Biochemist: Which surface does the binder cover? The target is adenylate kinase from a Pseudomonadota bacterium, and the binder is a 67-residue minibinder.

Target: MNKNIHIILLGPPGCGKGTQAQKLIREFGFVQLSTGDMLRAAISKGTEIGMQAKSIIDKGELVSDEIVIGIVRDRIFSTECECGYMLDGFPRTLVQAEKLDQILSDRNQKIDVVLRLCFS

Starting binder: QMSEEELKIRKFFRERNGNAVKTALMIVKFFSKEKGISKKEMFEKIKEDNPGKFTEEQIKEIEDYIQ

Predicted starting complex, target first:
Amino acid sequence: MNKNIHIILLGPPGCGKGTQAQKLIREFGFVQLSTGDMLRAAISKGTEIGMQAKSIIDKGELVSDEIVIGIVRDRIFSTECECGYMLDGFPRTLVQAEKLDQILSDRNQKIDVVLRLCFS
Amino acid sequence: QMSEEELKIRKFFRERNGNAVKTALMIVKFFSKEKGISKKEMFEKIKEDNPGKFTEEQIKEIEDYIQ
């Protein structure tokens, strides 16, 4: 199995997925990606997309799907994610899933599996 | 108790997945060892968590590998 594996984690907060995800991270070296953490990191780094998001949030507005997609795109193609990743909390809608699939397809990449890991 | 939107996302990726069978086998093998249960039992737990995730062909392929 190629170590560069791309996973989407589904399931509600508190279902146990965080625990099982940490075990996979320790064993296989995946990076766990939450949209909140990616947004905060982009803002802290001062990226163009991160500063756009900060401006919108400072105005009390909701960050658009386009900005969220841009933040996700920047992160999943970064060197930090070369060993694979698990997306947690994104995509949350079919539209977001379609956009994610498109940006991956543009680079001949795919999501390998979409799973709940809520077992005990 | 899967939301309608979650079901749509699962269906969308089900036929677009890269290495879903191989990735699922890797996960089954790992958690089977970690929990001290058979691969068959571990895959049943994964199927229970993931209704409609795998096609019948994928289920057969995975089950053949873990036999």

Structural biologist: A largely hydrophobic stretch of strands and flanking helices. Binder helix 1 lies near target P91 to D101, the following loop runs along target I111 and D112, helix 2 meets target Q20 to F28, and helix 3 reaches target F119. Every structure and binding effect here is computed, not measured.

Biochemist: Tighter or looser binding after F13Y, F30L, K35R and I46Y?

Structural biologist: Much looser, by prediction. Y13 and L30 keep their predecessors' packing, but R35 and Y46 both let go of target F119, which may be the costly part.

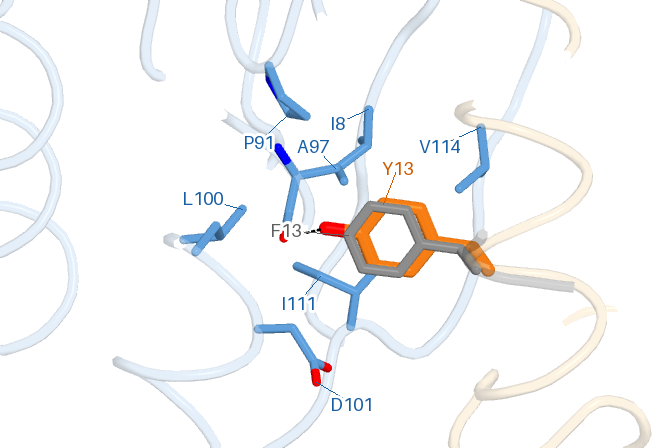
F13Y near target I8, A97, I111 and V114, with the old side chain gray, the new one orange and target residues blue. These views use one predicted model apiece and draw its polar contacts as dashes; the text follows the consensus of the predictions, so the two can differ.

Biochemist: Are N17A, F31N and I46Q tolerated?

Structural biologist: No, predicted affinity falls sharply. A17 only grazes target D112, and polar N31 and Q46 abandon the packing around target F119, a ring that probably prefers greasy neighbors.

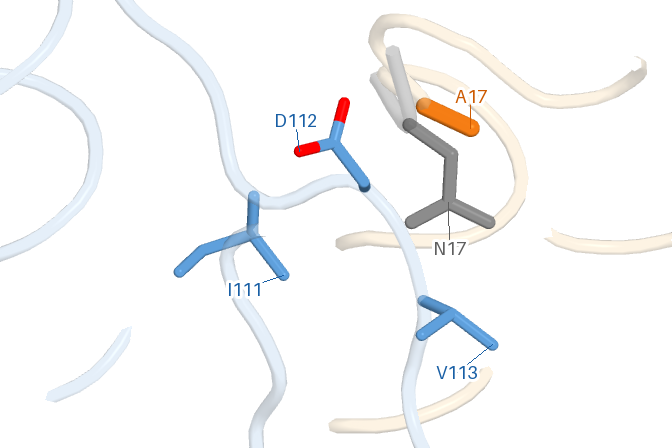
N17A beside target I111, D112 and V113.

Biochemist: How do N17Y, N19R and F31L alter the interaction?

Structural biologist: It is greatly diminished in the model, with no reliable pose. The original asparagines lie against target D112, and F31 against target L24 and F119, but without new contacts I cannot assign blame.

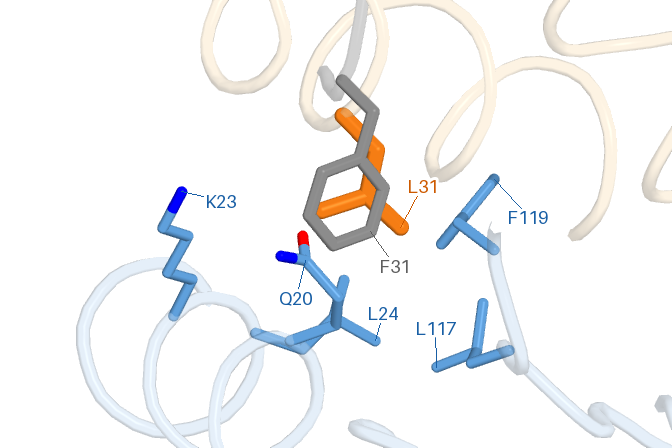
F31L with target Q20, K23, L24 and F119.

Biochemist: Is the binder worse than the baseline after Q1R, E5R, I9Q and M42A?

Structural biologist: Yes, far worse as predicted, again without a trustworthy pose. In the baseline, I9 rests on target P91 to T93 and A97, and M42 on target F119. Making one polar and shortening the other plausibly weakens both patches.

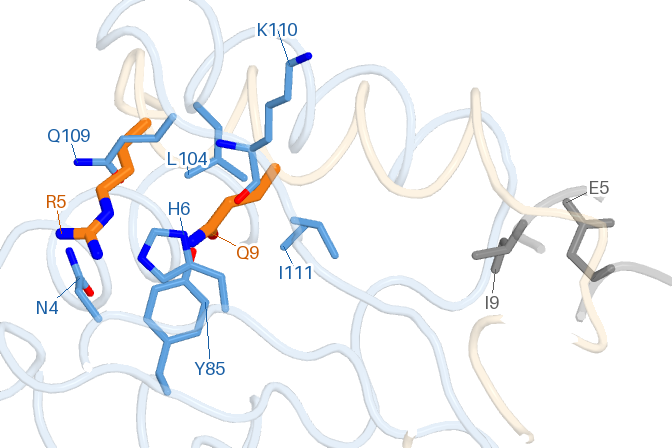
I9Q and E5R laid onto the earlier pose, with target H6, Y85, L104 and I111.

Biochemist: Tighter or looser with M2Y, I9L, T23I and F31Y?

Structural biologist: Predicted to be much looser. I23 adds target I5, but L9 retains only target T93, and binder E5 and E6 lose polar contacts. Shape may matter at position 9 as well as hydrophobicity.

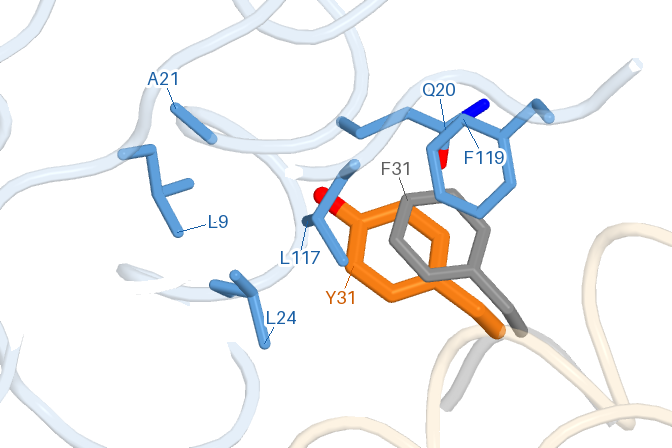
F31Y near target Q20, L24 and F119, with the old binder laid onto the new pose.

Biochemist: Are M2E and F30Y tolerated?

Structural biologist: Yes, with computed affinity about unchanged, so the baseline stays. Position 2 remains marginal, and Y30 lies on target K23, L24, E27 and F28 just as phenylalanine does.

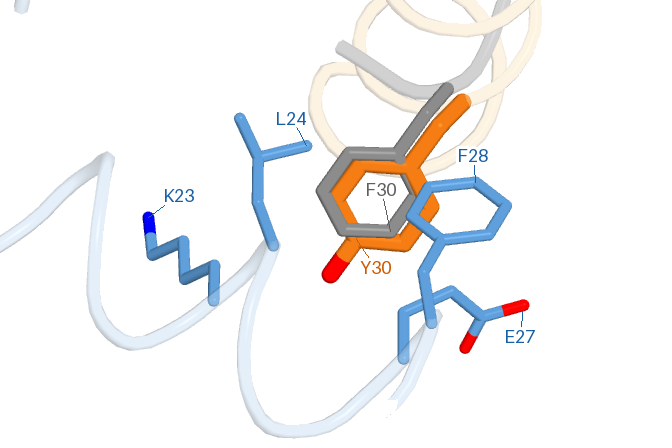
F30Y against target K23, L24, E27 and F28.

Biochemist: What do R10S, F13Y, G18H and N50D do to the interaction?

Structural biologist: They leave it essentially unaltered in the prediction and are not kept. S10 removes a positive charge near target R116, while D50 loses the hydrogen bond to that residue's backbone; these may offset each other. H18 adds packing on target K110. Y13 hydrogen-bonds to the backbone of target A97, as in round 1, so it seems an unlikely sole culprit there.

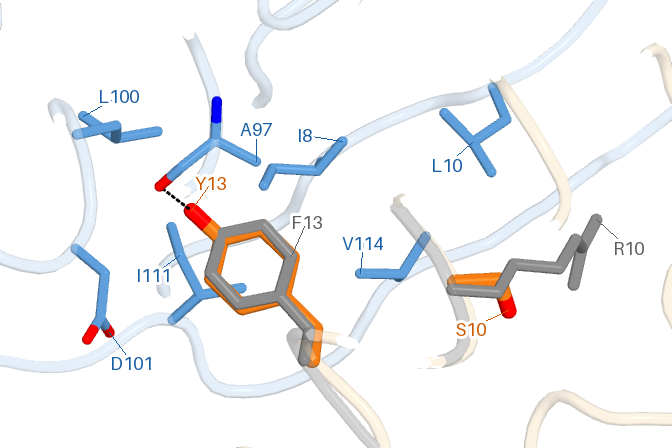
F13Y and R10S with target I8, L10, A97 and V114.

Biochemist: Is it a worse binder with E6L, R10H, R16Y and K35E?

Structural biologist: Yes, it is expected to bind far worse. E35 gains a salt bridge to target K23 but leaves target F119 and S120. L6 forfeits the bridge to target R116, and the binder loop loses backbone hydrogen bonds to target I111 and D112.

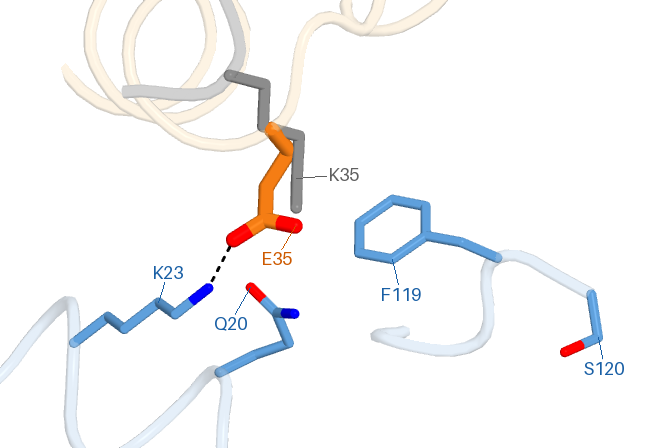
K35E near target K23, F119 and S120.

Biochemist: Tighter or looser after Q1M and F54I?

Structural biologist: Looser, in the model. M1 gains a backbone hydrogen bond to target R116, but I54 loses the packing on target L115, perhaps lacking the ring's reach.

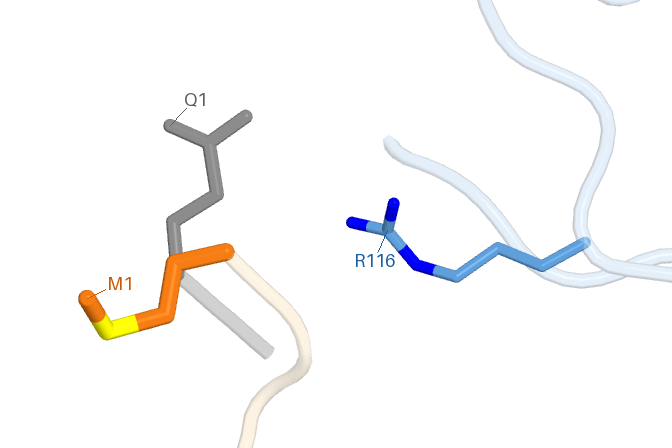
Q1M beside target R116.

Biochemist: Are F12E, N19F and M42R tolerated?

Structural biologist: No, predicted affinity drops steeply and no dependable pose emerges. E12 would put an acid beside target E98 and D101, and R42 a charge against target F119. F19 adds bulk beside target D112. Any could contribute.

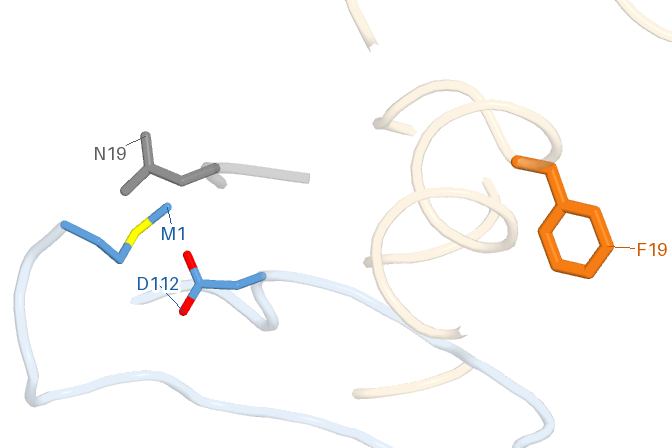
N19F laid onto the earlier pose, with target M1 and D112.

Biochemist: How do Q1S, F12Q, N17T and T23V change the interaction?

Structural biologist: The predicted interaction is enhanced, and this becomes the baseline. Q12 gives up target L94 but hydrogen-bonds to target D101, and T17 adds a hydrogen bond to target D112. V23 extends its packing from target I7 and V113 to I5. Neutral donors facing acids and valine facing hydrophobes make sense, though none earns the credit alone.

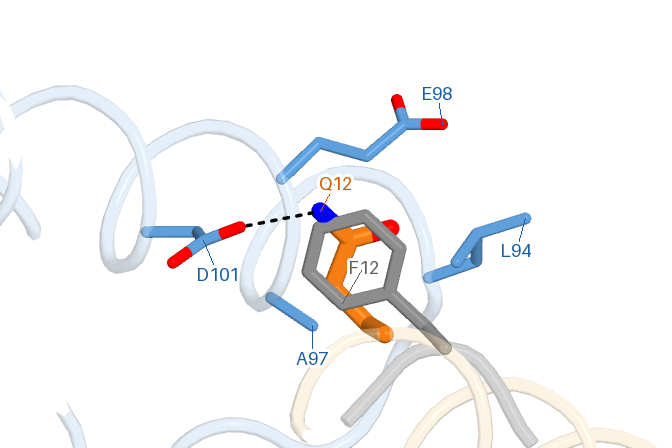
F12Q with target L94, A97, E98 and D101.

Biochemist: Is it worse than that baseline after I9E and N19Y?

Structural biologist: Yes, the prediction is far worse, with no credible pose. E9 brings charge to the patch around target P91 and A97, and Y19 may crowd target I5 and D112, where asparagine fits.

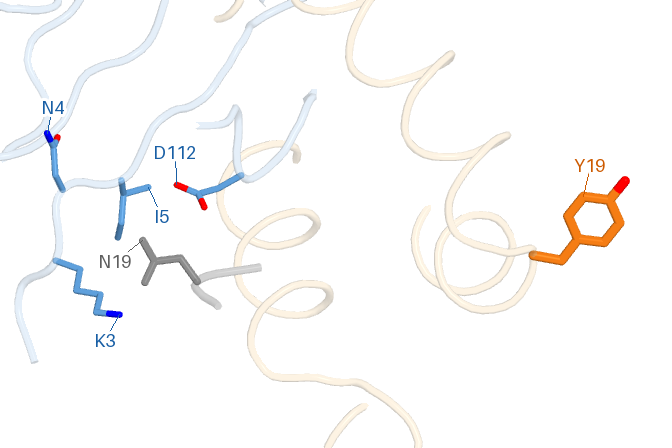
N19Y laid onto the earlier pose, with target N4, I5 and D112.

Biochemist: Tighter or looser with Q12Y and K53V?

Structural biologist: Tighter, as computed, and both are carried forward. Y12 keeps the hydrogen bond to target D101 and recovers target L94, apparently combining the virtues of glutamine and phenylalanine. V53 surrenders lysine's hydrogen bonds to the backbone of target I111 and D112, while binder G18 regains its own to I111.

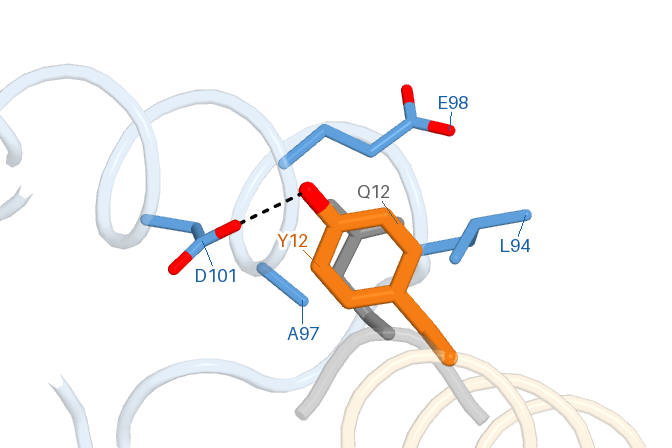
Q12Y with target L94, A97, E98 and D101.

Biochemist: Are F13W, T17I and F54L tolerated?

Structural biologist: No, much of the modelled affinity is lost. W13 reaches additional target residues, P91 and L100, and I17 stays on target D112, but L54 detaches from target V113. That echoes round 9, though tryptophan's bulk could also hurt.

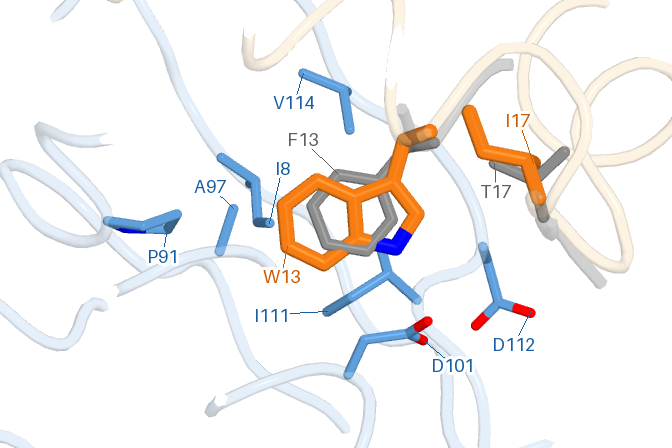
F13W and T17I with target I8, P91, A97, D112 and V114.

Biochemist: What happens to the interaction with E5W, R16W and T17F?

Structural biologist: It is strongly diminished in the prediction. W5 spreads over target P91 to L94, losing the backbone hydrogen bond to L94 and seemingly displacing binder I9. W16 settles on target K110 and I111, but F17 leaves target D112.

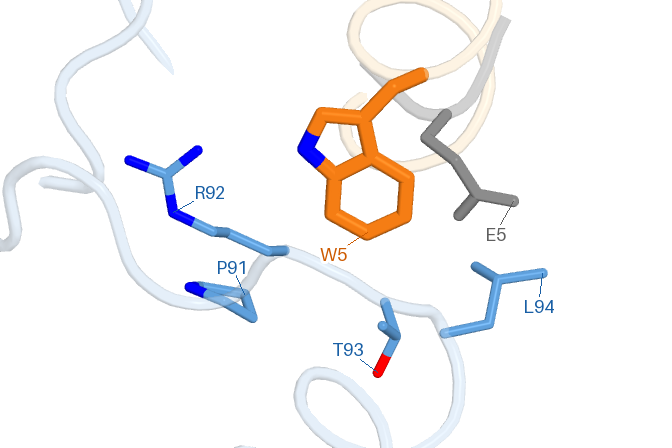
E5W over target P91, R92, T93 and L94.

Biochemist: Is the binder worse after R10A, A20P and F31L?

Structural biologist: No, it is predicted to bind better, and becomes the baseline. A10 removes a like charge beside target R116, on which binder D49 now packs. Relieved repulsion is plausible, although round 7 removes that charge without net gain. P20 loses a backbone hydrogen bond to target D112 and L31 only brushes target F119, so contacts explain little there. Evidently F31L need not cause the collapse in round 3.

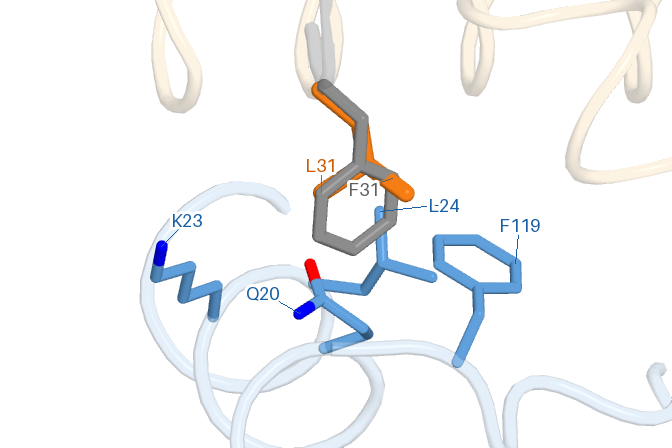
F31L with target Q20, K23, L24 and F119.

Biochemist: Tighter or looser after E6T and Y12N?

Structural biologist: Much looser, by prediction. T6 keeps target L10 but loses the R116 salt bridge and the hydrogen bond to the G11 backbone. N12 touches only target L94, probably being too short to reach D101.

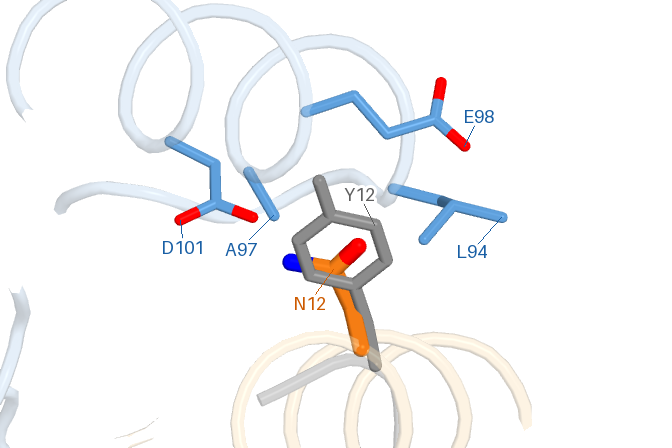
Y12N with target L94, A97, E98 and D101.

Biochemist: Are E5D, T17R, N50D and V53A tolerated?

Structural biologist: No, computed affinity falls a long way. The shorter D5 misses target T93 and L94, R17 merely skims the stretch around target D112, and binder G18 and N19 lose their backbone hydrogen bonds. D50 still holds target R116 but leaves L115, and A53 has no lasting contact.

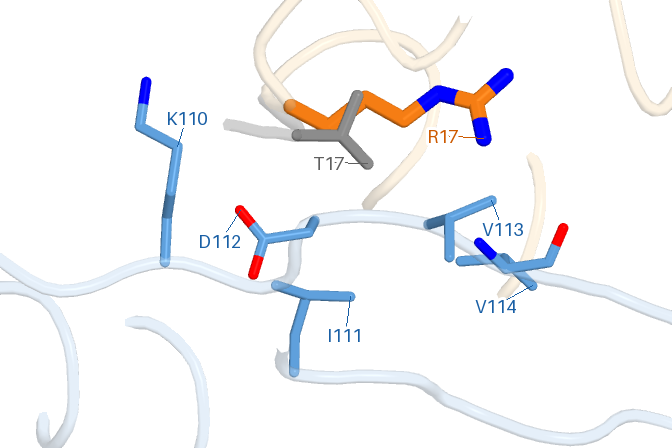
T17R along target K110 to V114.

Biochemist: How do S1M, E5R, E6S and I46A alter the interaction?

Structural biologist: The modelled interaction is diminished. R5 trades target T93 and L94 for R92, S6 loses the bridge to target R116, and M1 its hydrogen bond there. A46 scarcely reaches target F119. Both ends of the interface appear to suffer.

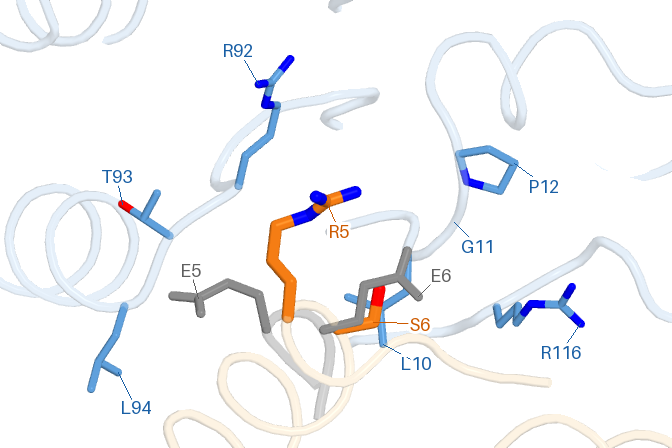
E6S and E5R with target L10, G11, R92, L94 and R116.

Biochemist: Which design is best overall, and what does this target want?

Structural biologist: The round 16 design, predicted to bind far better than the start, with a confidently modelled interface. It carries Q1S, R10A, F12Y, N17T, A20P, T23V, F31L and K53V.

Final binder: SMSEEELKIAKYFRERTGNPVKVALMIVKFLSKEKGISKKEMFEKIKEDNPGVFTEEQIKEIEDYIQ

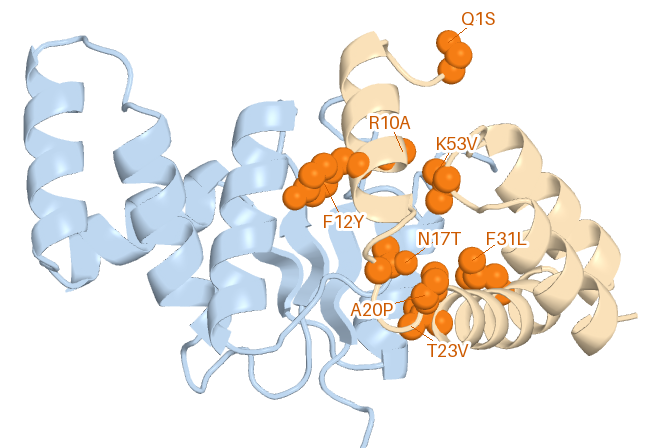
The final complex, target pale blue and binder pale orange, with side chains that differ from the start as orange spheres.

Structural biologist: Mutations come in groups, so individual preferences are inferences. The predictions favor a hydrophobic core on the binder: I9 against target P91 and A97, phenylalanine or tyrosine at 13 against target I8 and V114, and V23 on target I5 and I7. They also favor an aromatic ring at 30 on target L24 and F28, M42 and I46 on target F119, and F54 on target V113 and L115.

Around that core, they favor binder E5 at the backbone of target L94, E6 paired with target R116, and a neutral donor at 12, preferably tyrosine, long enough to reach target D101. Compact, polar T17 and N19 suit the stretch around target D112.

They disfavor bulk at binder 17 and 19, polar side chains at 9 and 46, shortening 5 or 6, and losing the ring at 54. An acid facing target D101, or a positive charge beside target R116, is probably best avoided too.